A tryptophan on a helix offers its broad indole ring at one side of this binding site, on the ribosomal protein S18-alanine N-acetyltransferase of Wielerella bovis. The site also includes a loop with paired serines, strands bearing acidic and aliphatic side chains, and a loop rich in tyrosine and basic residues. The binder is a helical miniprotein of 63 residues. All structures and binding effects here are model predictions, and experiments might show otherwise.

Target sequence: MIHISHATSEQLPEIMAIDAATNSSAWSLAWWQSVLQSDLDTVLVAQNKQGAILAFIVWQTIVDEMELHLIATATKYRQQGIAQMLMQEMFQAASTANIVRIMLEVRASNHAAQNLYRKLGFSATAVRQKYYRDGEDAVLMEKII

Starting binder: MSEKLRKLLEKMEEFLEKLKEHMEELKENLDDGDPDALEKYYKGTYSYDRKKKKYDELVAKNQ

Predicted complex (target, then binder):
Amino acid sequence: MIHISHATSEQLPEIMAIDAATNSSAWSLAWWQSVLQSDLDTVLVAQNKQGAILAFIVWQTIVDEMELHLIATATKYRQQGIAQMLMQEMFQAASTANIVRIMLEVRASNHAAQNLYRKLGFSATAVRQKYYRDGEDAVLMEKII
Amino acid sequence: MSEKLRKLLEKMEEFLEKLKEHMEELKENLDDGDPDALEKYYKGTYSYDRKKKKYDELVAKNQ
Repeated sequence: MIHISHATSEQLPEIMAIDAATNSSAWSLAWWQSVLQSDLDTVLVAQNKQGAILAFIVWQTIVDEMELHLIATATKYRQQGIAQMLMQEMFQAASTANIVRIMLEVRASNHAAQNLYRKLGFSATAVRQKYYRDGEDAVLMEKII
Repeated sequence: MSEKLRKLLEKMEEFLEKLKEHMEELKENLDDGDPDALEKYYKGTYSYDRKKKKYDELVAKNQ
């Protein structure tokens, strides 16, 4: 059984460990603390019944638009649909808040993620050249609500 | 200007200030050879510019 809830500051060490293991540009403690304190940002965690954090999602809401900023699943728990569960929570929040679009950025080479986002209703809208550290392009995608 | 909009603008100002502080810290680490700092810095500048533009548009439309 997976339980999804708002992240707490006490959970940051576990969240940051997942971020560091899965992202080439993981966020600092200071930035994570700013995100948790921000009224514009939402951070959810997915936990199993033992209390282990399996995954997290971060999005920002400004007026009628959302931006997916970060989503990561701990390597051990990948391919169990947890990322999709977290995305569905974001979609429910978008429906409640009368959001008109959700936007994200994804590596041009990450075809698996792009295919998942298309299946969830996102479409590519632009390419940002040399966006990532290794010089890779980002594909900008949006879901119209 | 409505109270809801004023509060939103205040929250955006707080976010932009904290993001700017974050970017200043990243910029200080660029000379220390932290390659992740460079990538984070460019991501931060892109996010800042996009949010600042949205902020300025909201202010202009409601003045």

At the start, the binder's first helix lies against target W31, L40 and I62, while its second reaches from target S25 and R133 to E67. Each mutant is built on the incumbent, the best design so far, and compared with it.

## Mutant 1: R50E

R50E, in the second helix, leaves predicted binding about the same. The arginine forms a salt bridge with target E67, whereas the glutamate puts a like charge beside it, and binder K11 also loses its bridge to target D39. Tolerance of a full charge reversal suggests that these ion pairs contribute little net stability. The starting design remains the incumbent.

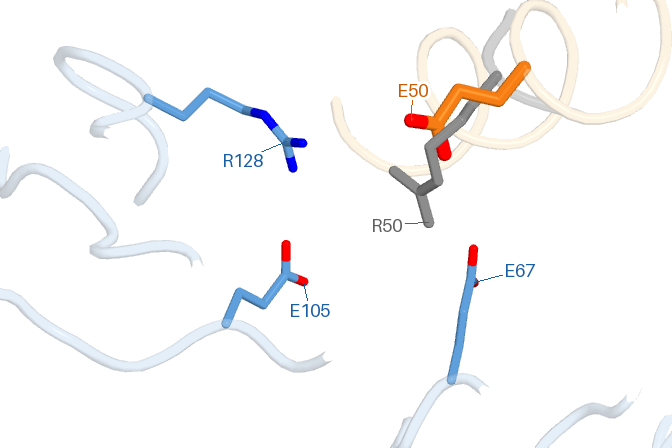
R50E near target E67, E105 and R128, with the old side chain gray, the new one orange and target residues blue. Throughout, dashed lines are the polar contacts of just the one model drawn; the text goes by what most predictions agree on, which may be fewer bonds.

## Mutant 2: K40Q

With K40Q in the second helix, the binder is predicted to bind more tightly. Glutamine keeps the lysine's hydrogen bond to the backbone of target A26, adds one to S25 and rests against W27. An amide can both donate and accept hydrogen bonds, which may suit this polar loop. K40Q is carried forward.

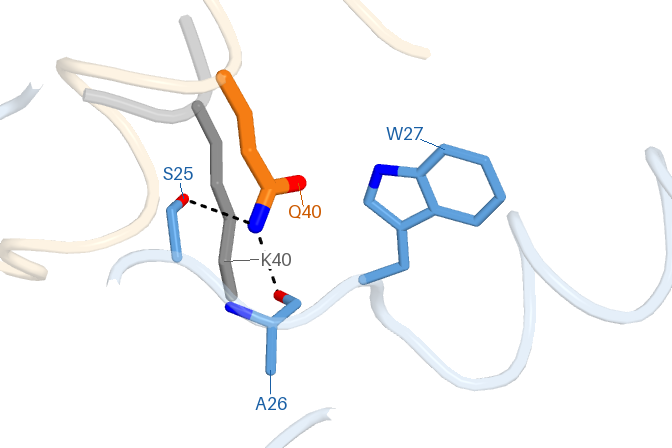
K40Q beside target S25, A26 and W27.

## Mutant 3: K43T

The second-helix mutant K43T is predicted to bind more weakly and is set aside. Lysine lies along target Y131 and Y132; threonine reaches only Y131, although it forms a hydrogen bond there. Binder K11 and D36 also lose contacts with target D39 and S25, respectively. A long methylene chain probably covers the tyrosines better than a short, branched one.

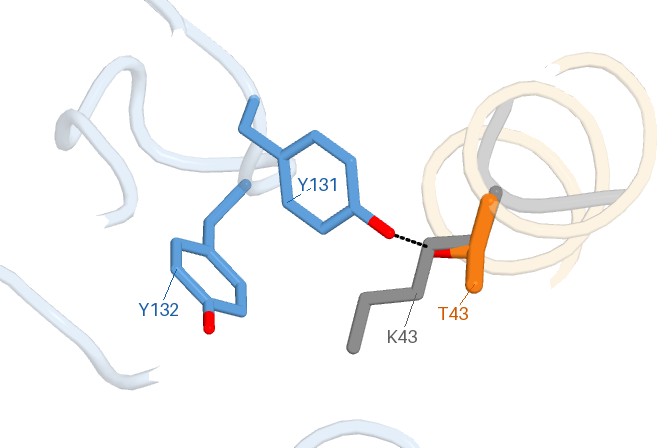
K43T with target Y131 and Y132.

## Mutant 4: K11R, L19D, K51E

Combining K11R and L19D in the first helix with K51E in the second gives a mutant predicted to bind much more weakly. It cannot be placed reliably on the target, so only the old contacts offer clues. Binder L19 touches target W31, and binder K51 pairs with target E67 and hydrogen-bonds to Q60. An acid could be unwelcome at either position, but the effects are not separated. No edit is kept.

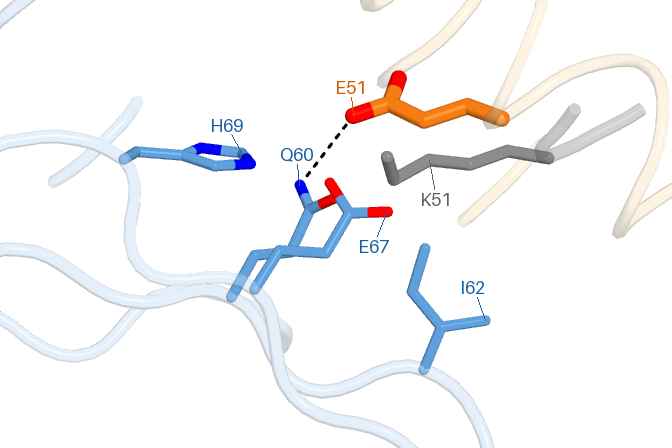
K51E with target Q60, I62, E67 and H69.

## Mutant 5: K11A, L38R

K11A in the first helix and L38R in the second yield a new incumbent, predicted to bind more tightly. Alanine gives up the salt bridge to target D39 but stays against target L40. Arginine replaces a leucine with no lasting target contact, and itself only grazes target R133. These contacts do not explain the gain, and neither edit can take sole credit.

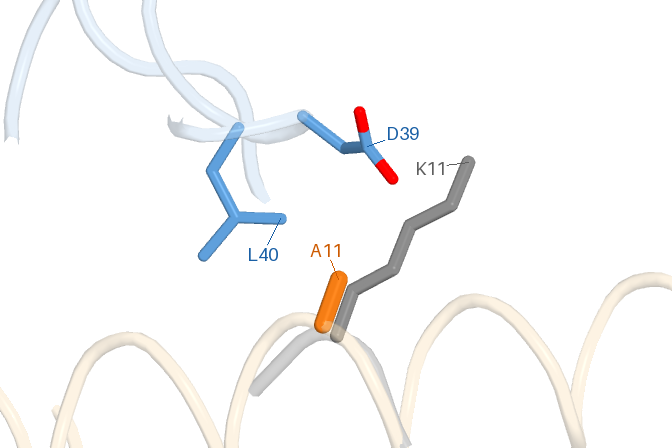
K11A beside target D39 and L40.

## Mutant 6: H22Q

After H22Q in the first helix, the design is predicted to bind more weakly. Both side chains lie against target W31, and binder K54 even gains contact with target I62. The imidazole ring may fit the indole better than a flexible amide does, though the contacts alone do not show why. The incumbent keeps H22.

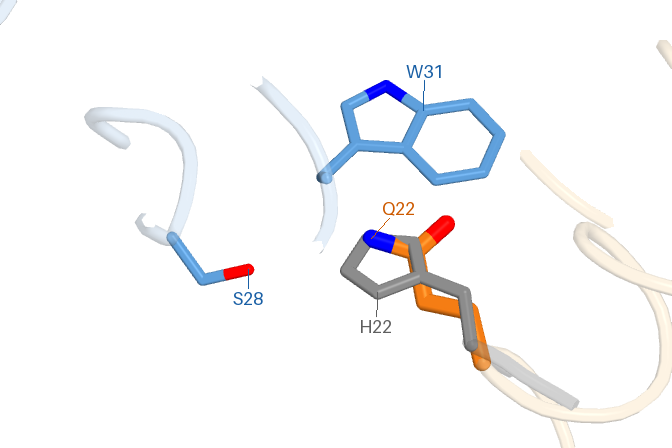
H22Q with target S28 and W31.

## Mutant 7: F15N, Q40N

The pair F15N and Q40N, one in each helix, is predicted to make the design bind much more weakly. Binder N15 hydrogen-bonds to target Q60 and still meets target L40, but loses the phenylalanine's contact with W31. Binder N40, a methylene shorter than glutamine, loses the hydrogen bonds to target S25 and A26. Lost reach at either position could contribute, and both edits are dropped.

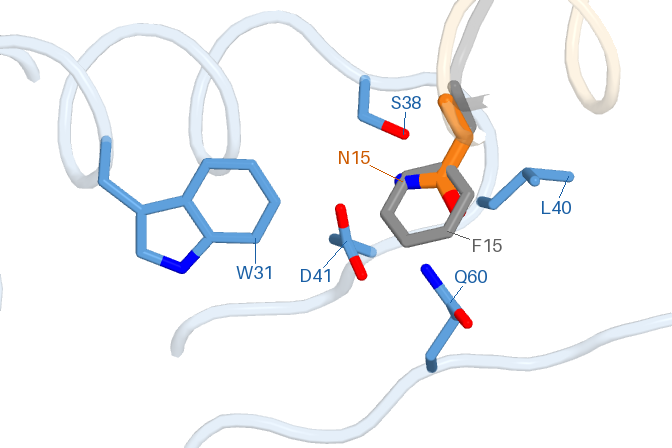
F15N among target W31, L40, D41 and Q60.

## Mutant 8: L8F, K43F

A mutant carrying L8F in the first helix and K43F in the second is predicted to bind much more weakly. Binder F8 settles against target L40, I62 and V63, a patch that leucine only brushes. Binder F43 keeps target Y131 but loses Y132, and binder P35 parts from target R133. Disturbance along that loop may outweigh the added nonpolar contact, although neither edit is tested alone. The incumbent stands.

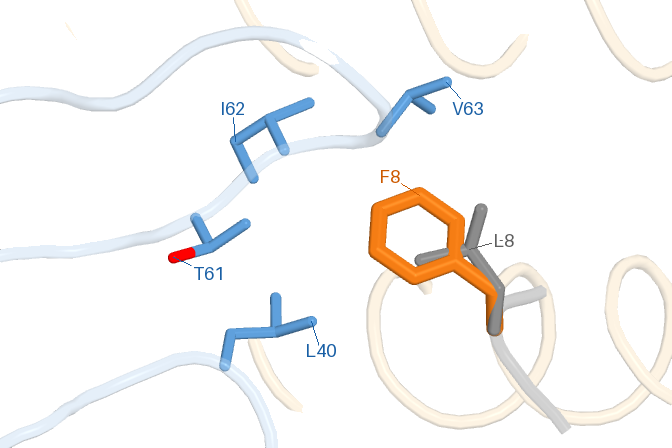
L8F beside target L40, I62 and V63.

## Mutant 9: D36G, E39L, Q40R

With D36G, E39L and Q40R together in the second helix, the binder is predicted to bind more weakly. Glycine nearly loses touch with target S25, leucine lacks the glutamate's contact with target R133, and arginine keeps the hydrogen bond to target A26 but not to S25. The hold on both loops appears to loosen, and glycine may also destabilize the helix. None is retained.

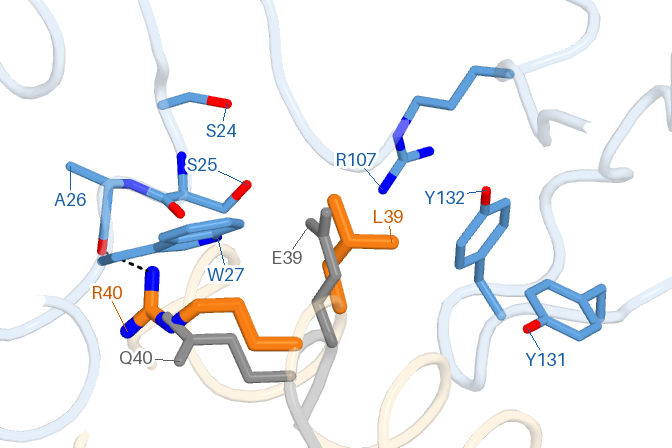
E39L and Q40R with target S24, S25, A26, W27, Y131 and Y132.

## Mutant 10: E39R, L58H

E39R and L58H, both in the second helix, give a design predicted to bind much more weakly, so the incumbent is unchanged. No dependable bound arrangement emerges. In the incumbent, E39 sits against target S25, Y132 and R133, while L58 only skims target V63. A positive charge beside target R133 is a plausible cause, but remains an inference.

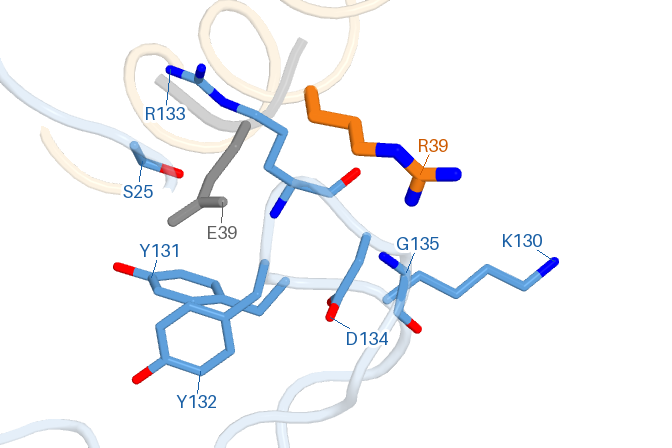
E39R with target S25 and the stretch from K130 to G135.

## Mutant 11: Q40S, R50I

The second-helix combination of Q40S and R50I is predicted to bind more weakly and is discarded. Serine scarcely reaches target S25, forfeiting the glutamine's hydrogen bonds and its contact with W27. Isoleucine finds no steady partner in place of target E67. Because R50E gives up the same salt bridge at no evident cost, the shortening at position 40 is the likelier cause.

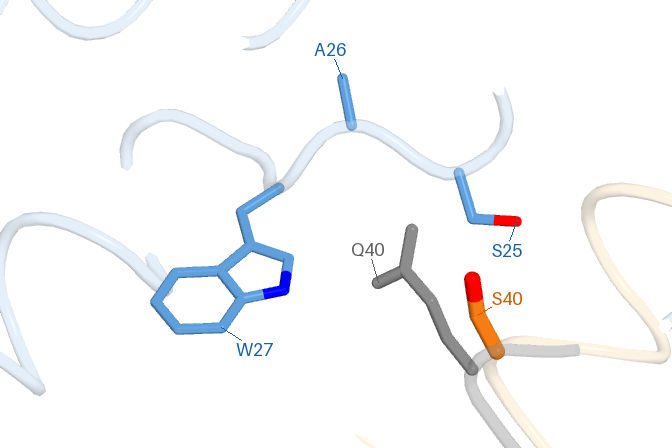
Q40S beside target S25, A26 and W27.

## Mutant 12: Q40L, Y42I, R50H

Given Q40L, Y42I and R50H in its second helix, the binder is predicted to bind more tightly. Binder L40 touches target S25 without the glutamine's hydrogen bonds, I42 preserves contact with target Y131, and H50 exchanges the bridge to target E67 for a hydrogen bond to E65. Elsewhere, binder E39 gains a hydrogen bond to target S25, and binder K54 engages target I62 and D64. These gains may together repay the losses. All three edits enter the incumbent.

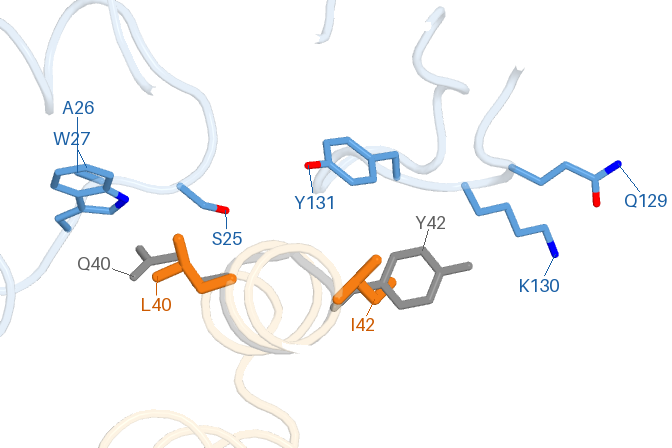
Q40L and Y42I with target S25, A26, W27, K130 and Y131.

## Mutant 13: E39I

E39I alone, in the second helix, produces a mutant predicted to bind much more weakly. The glutamate hydrogen-bonds to target S24, S25 and the backbone of R133, linking the two loops. Isoleucine still touches target Y132 and R133, but its side chain can form none of these bonds. The position appears to need a polar group with sufficient reach, and E39 stays.

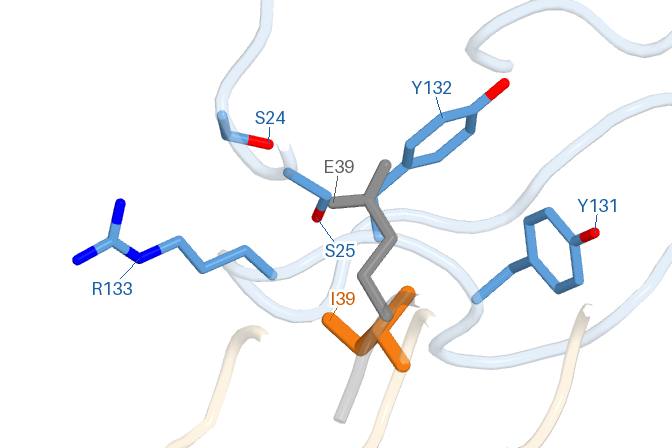
E39I among target S24, S25, Y132 and R133.

## Mutant 14: L40K, H50Y

The mutant with L40K and H50Y in the second helix is predicted to bind more tightly and becomes the incumbent. Lysine, the starting residue at binder position 40, hydrogen-bonds to target S25 and the backbone of A26, as a leucine side chain cannot. Tyrosine keeps the hydrogen bond to target E65 and adds contact with M103. Either edit could supply the gain, which comes despite the loss of binder E39's hydrogen bonds to the target serines and binder K54's bridge to target D64.

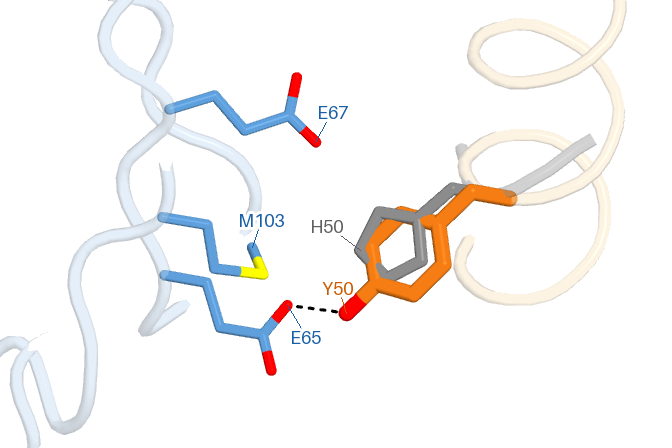
H50Y with target E65, E67 and M103.

## Mutant 15: P35E, K40M

When P35E and K40M are made in the second helix, the design is predicted to bind more weakly. Proline rests against target R133, which the glutamate hardly reaches despite its complementary charge. Methionine lies against target S25 and W27 but surrenders the lysine's hydrogen bonds, and binder D36 loses its own bond to S25. The new nonpolar contact seems insufficient compensation, and neither edit is kept.

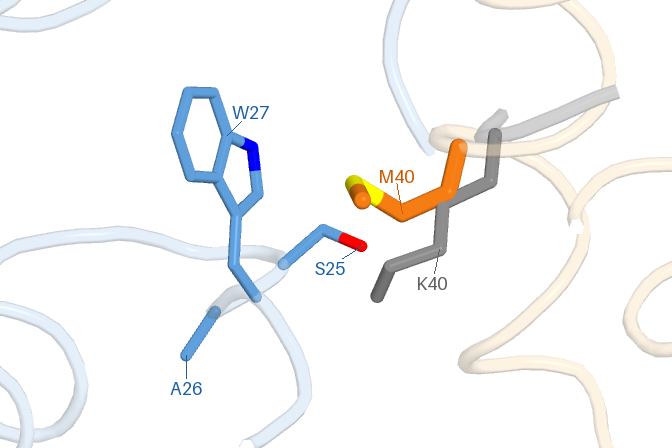
K40M beside target S25, A26 and W27.

## Mutant 16: Y46N

Y46N, midway along the second helix, leaves a binder predicted to bind much more weakly. Tyrosine spans target R128 and Y131, whereas asparagine meets only R128. A broad aromatic ring can lie against both an arginine and another ring, and a small amide probably offers too little surface to replace it. The incumbent retains Y46.

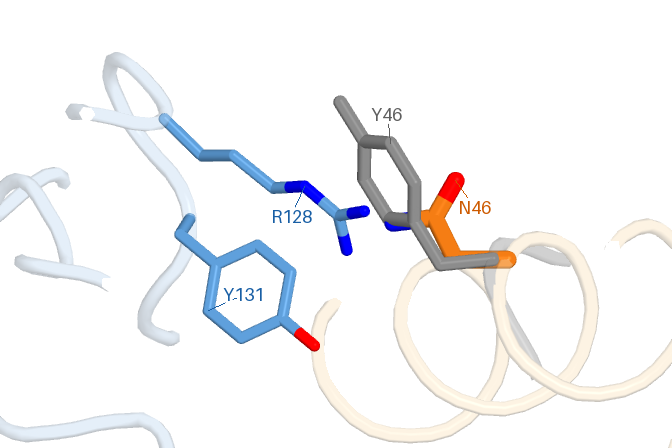
Y46N with target R128 and Y131.

## Mutant 17: F15E

The first-helix mutant F15E is predicted to bind more tightly. Glutamate leaves target W31, stays against target L40 and hydrogen-bonds to Q60, although it approaches the like charge of D41. Binder K18 now meets target W31 and hydrogen-bonds to S34, while binder K51 loses its bridge to target E67. The new polar contacts, with K18 covering the tryptophan, may outweigh the repulsion. F15E is carried forward.

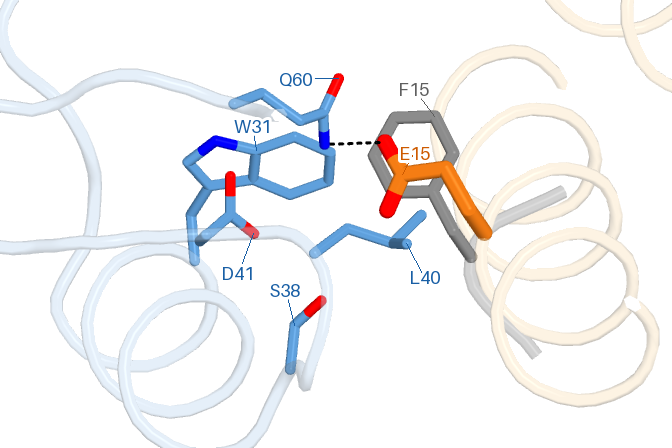
F15E among target W31, L40, D41 and Q60.

## Mutant 18: E39N

With E39N in the second helix, the design is predicted to bind much more weakly. Asparagine hydrogen-bonds to the backbone of target Y132 and R133 but no longer reaches S25. Binder P35, D36 and R38 also lose contacts with target R133, S25 and K130, respectively. Polarity alone seems insufficient: the glutamate's length, its charge or both probably matter. The edit is rejected.

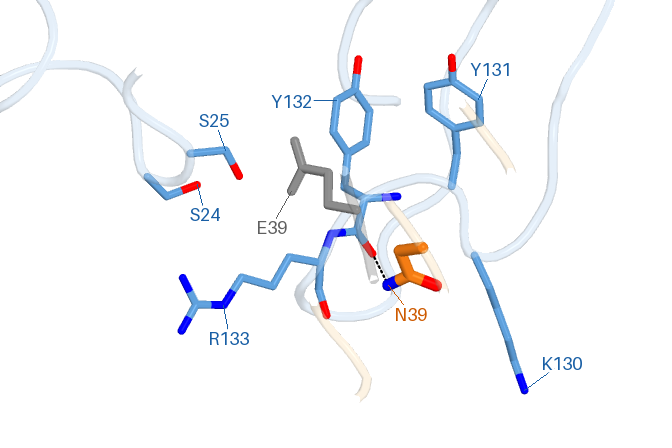
E39N with target S24, S25 and K130 to R133.

## Mutant 19: K40E, Y48F

K40E and Y48F, both in the second helix, give a mutant predicted to bind more weakly. Glutamate loses the lysine's hydrogen bonds to target S25 and A26, and binder D36 also loses its bond to S25. Neither ring at position 48 makes lasting contact with the target. Suspicion therefore falls on K40E, since a carboxylate cannot donate hydrogen bonds to backbone carbonyls, though that edit is not isolated. The incumbent stands.

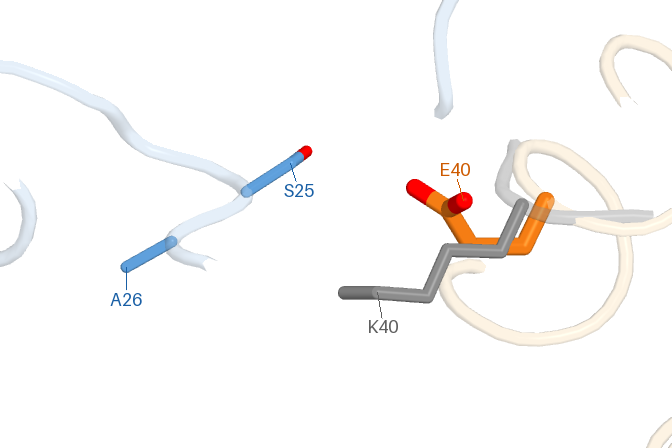
K40E beside target S25 and A26.

## What the site favors

The best design overall is mutant 17, predicted to bind much more tightly than the start, with a confidently modelled interface. It carries K11A, F15E, L38R, Y42I and R50Y, with position 40 back at lysine.

Final binder: MSEKLRKLLEAMEEELEKLKEHMEELKENLDDGDPDAREKYIKGTYSYDYKKKKYDELVAKNQ

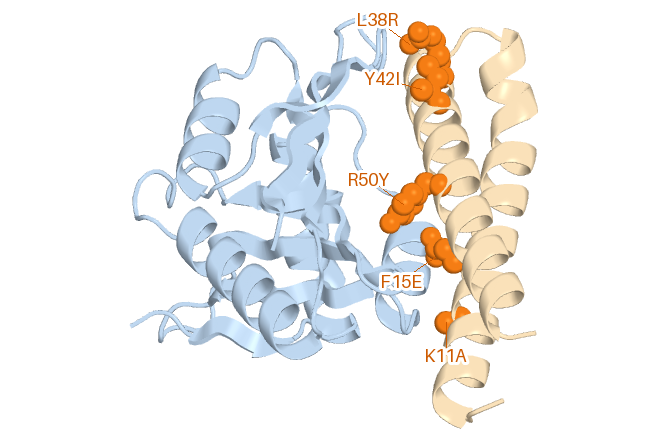
The whole final complex, with the target pale blue, the binder pale orange and side chains that differ from the start as orange spheres.

The predictions most clearly favor glutamate at binder position 39, between target S25 and R133, and tyrosine at position 46, against target R128 and Y131. Single edits also support lysine over threonine at position 43, beside the target tyrosines, and histidine over glutamine at position 22, against target W31. At position 15 they prefer glutamate, hydrogen-bonded to target Q60, with binder K18 nearby to cover target W31 and pair with D41.

Other preferences rest largely on combined edits and are less certain. Binder position 40 does well with a long hydrogen-bond donor, glutamine or lysine, directed at target S25 and A26, although leucine also appears in an improved mutant. Position 50 accommodates a tyrosine that reaches target E65 and M103, and the starting salt bridges from positions 11 and 50 appear dispensable.

The predictions disfavor shortening binder residues 43 or 46, and short or acidic side chains at position 40. They also warn against introducing acids at positions 19 and 51 together. Most consistently, they favor leaving binder E39 in place: every mutant that replaces it, whether with a nonpolar, basic or shorter polar residue, is predicted to bind more weakly.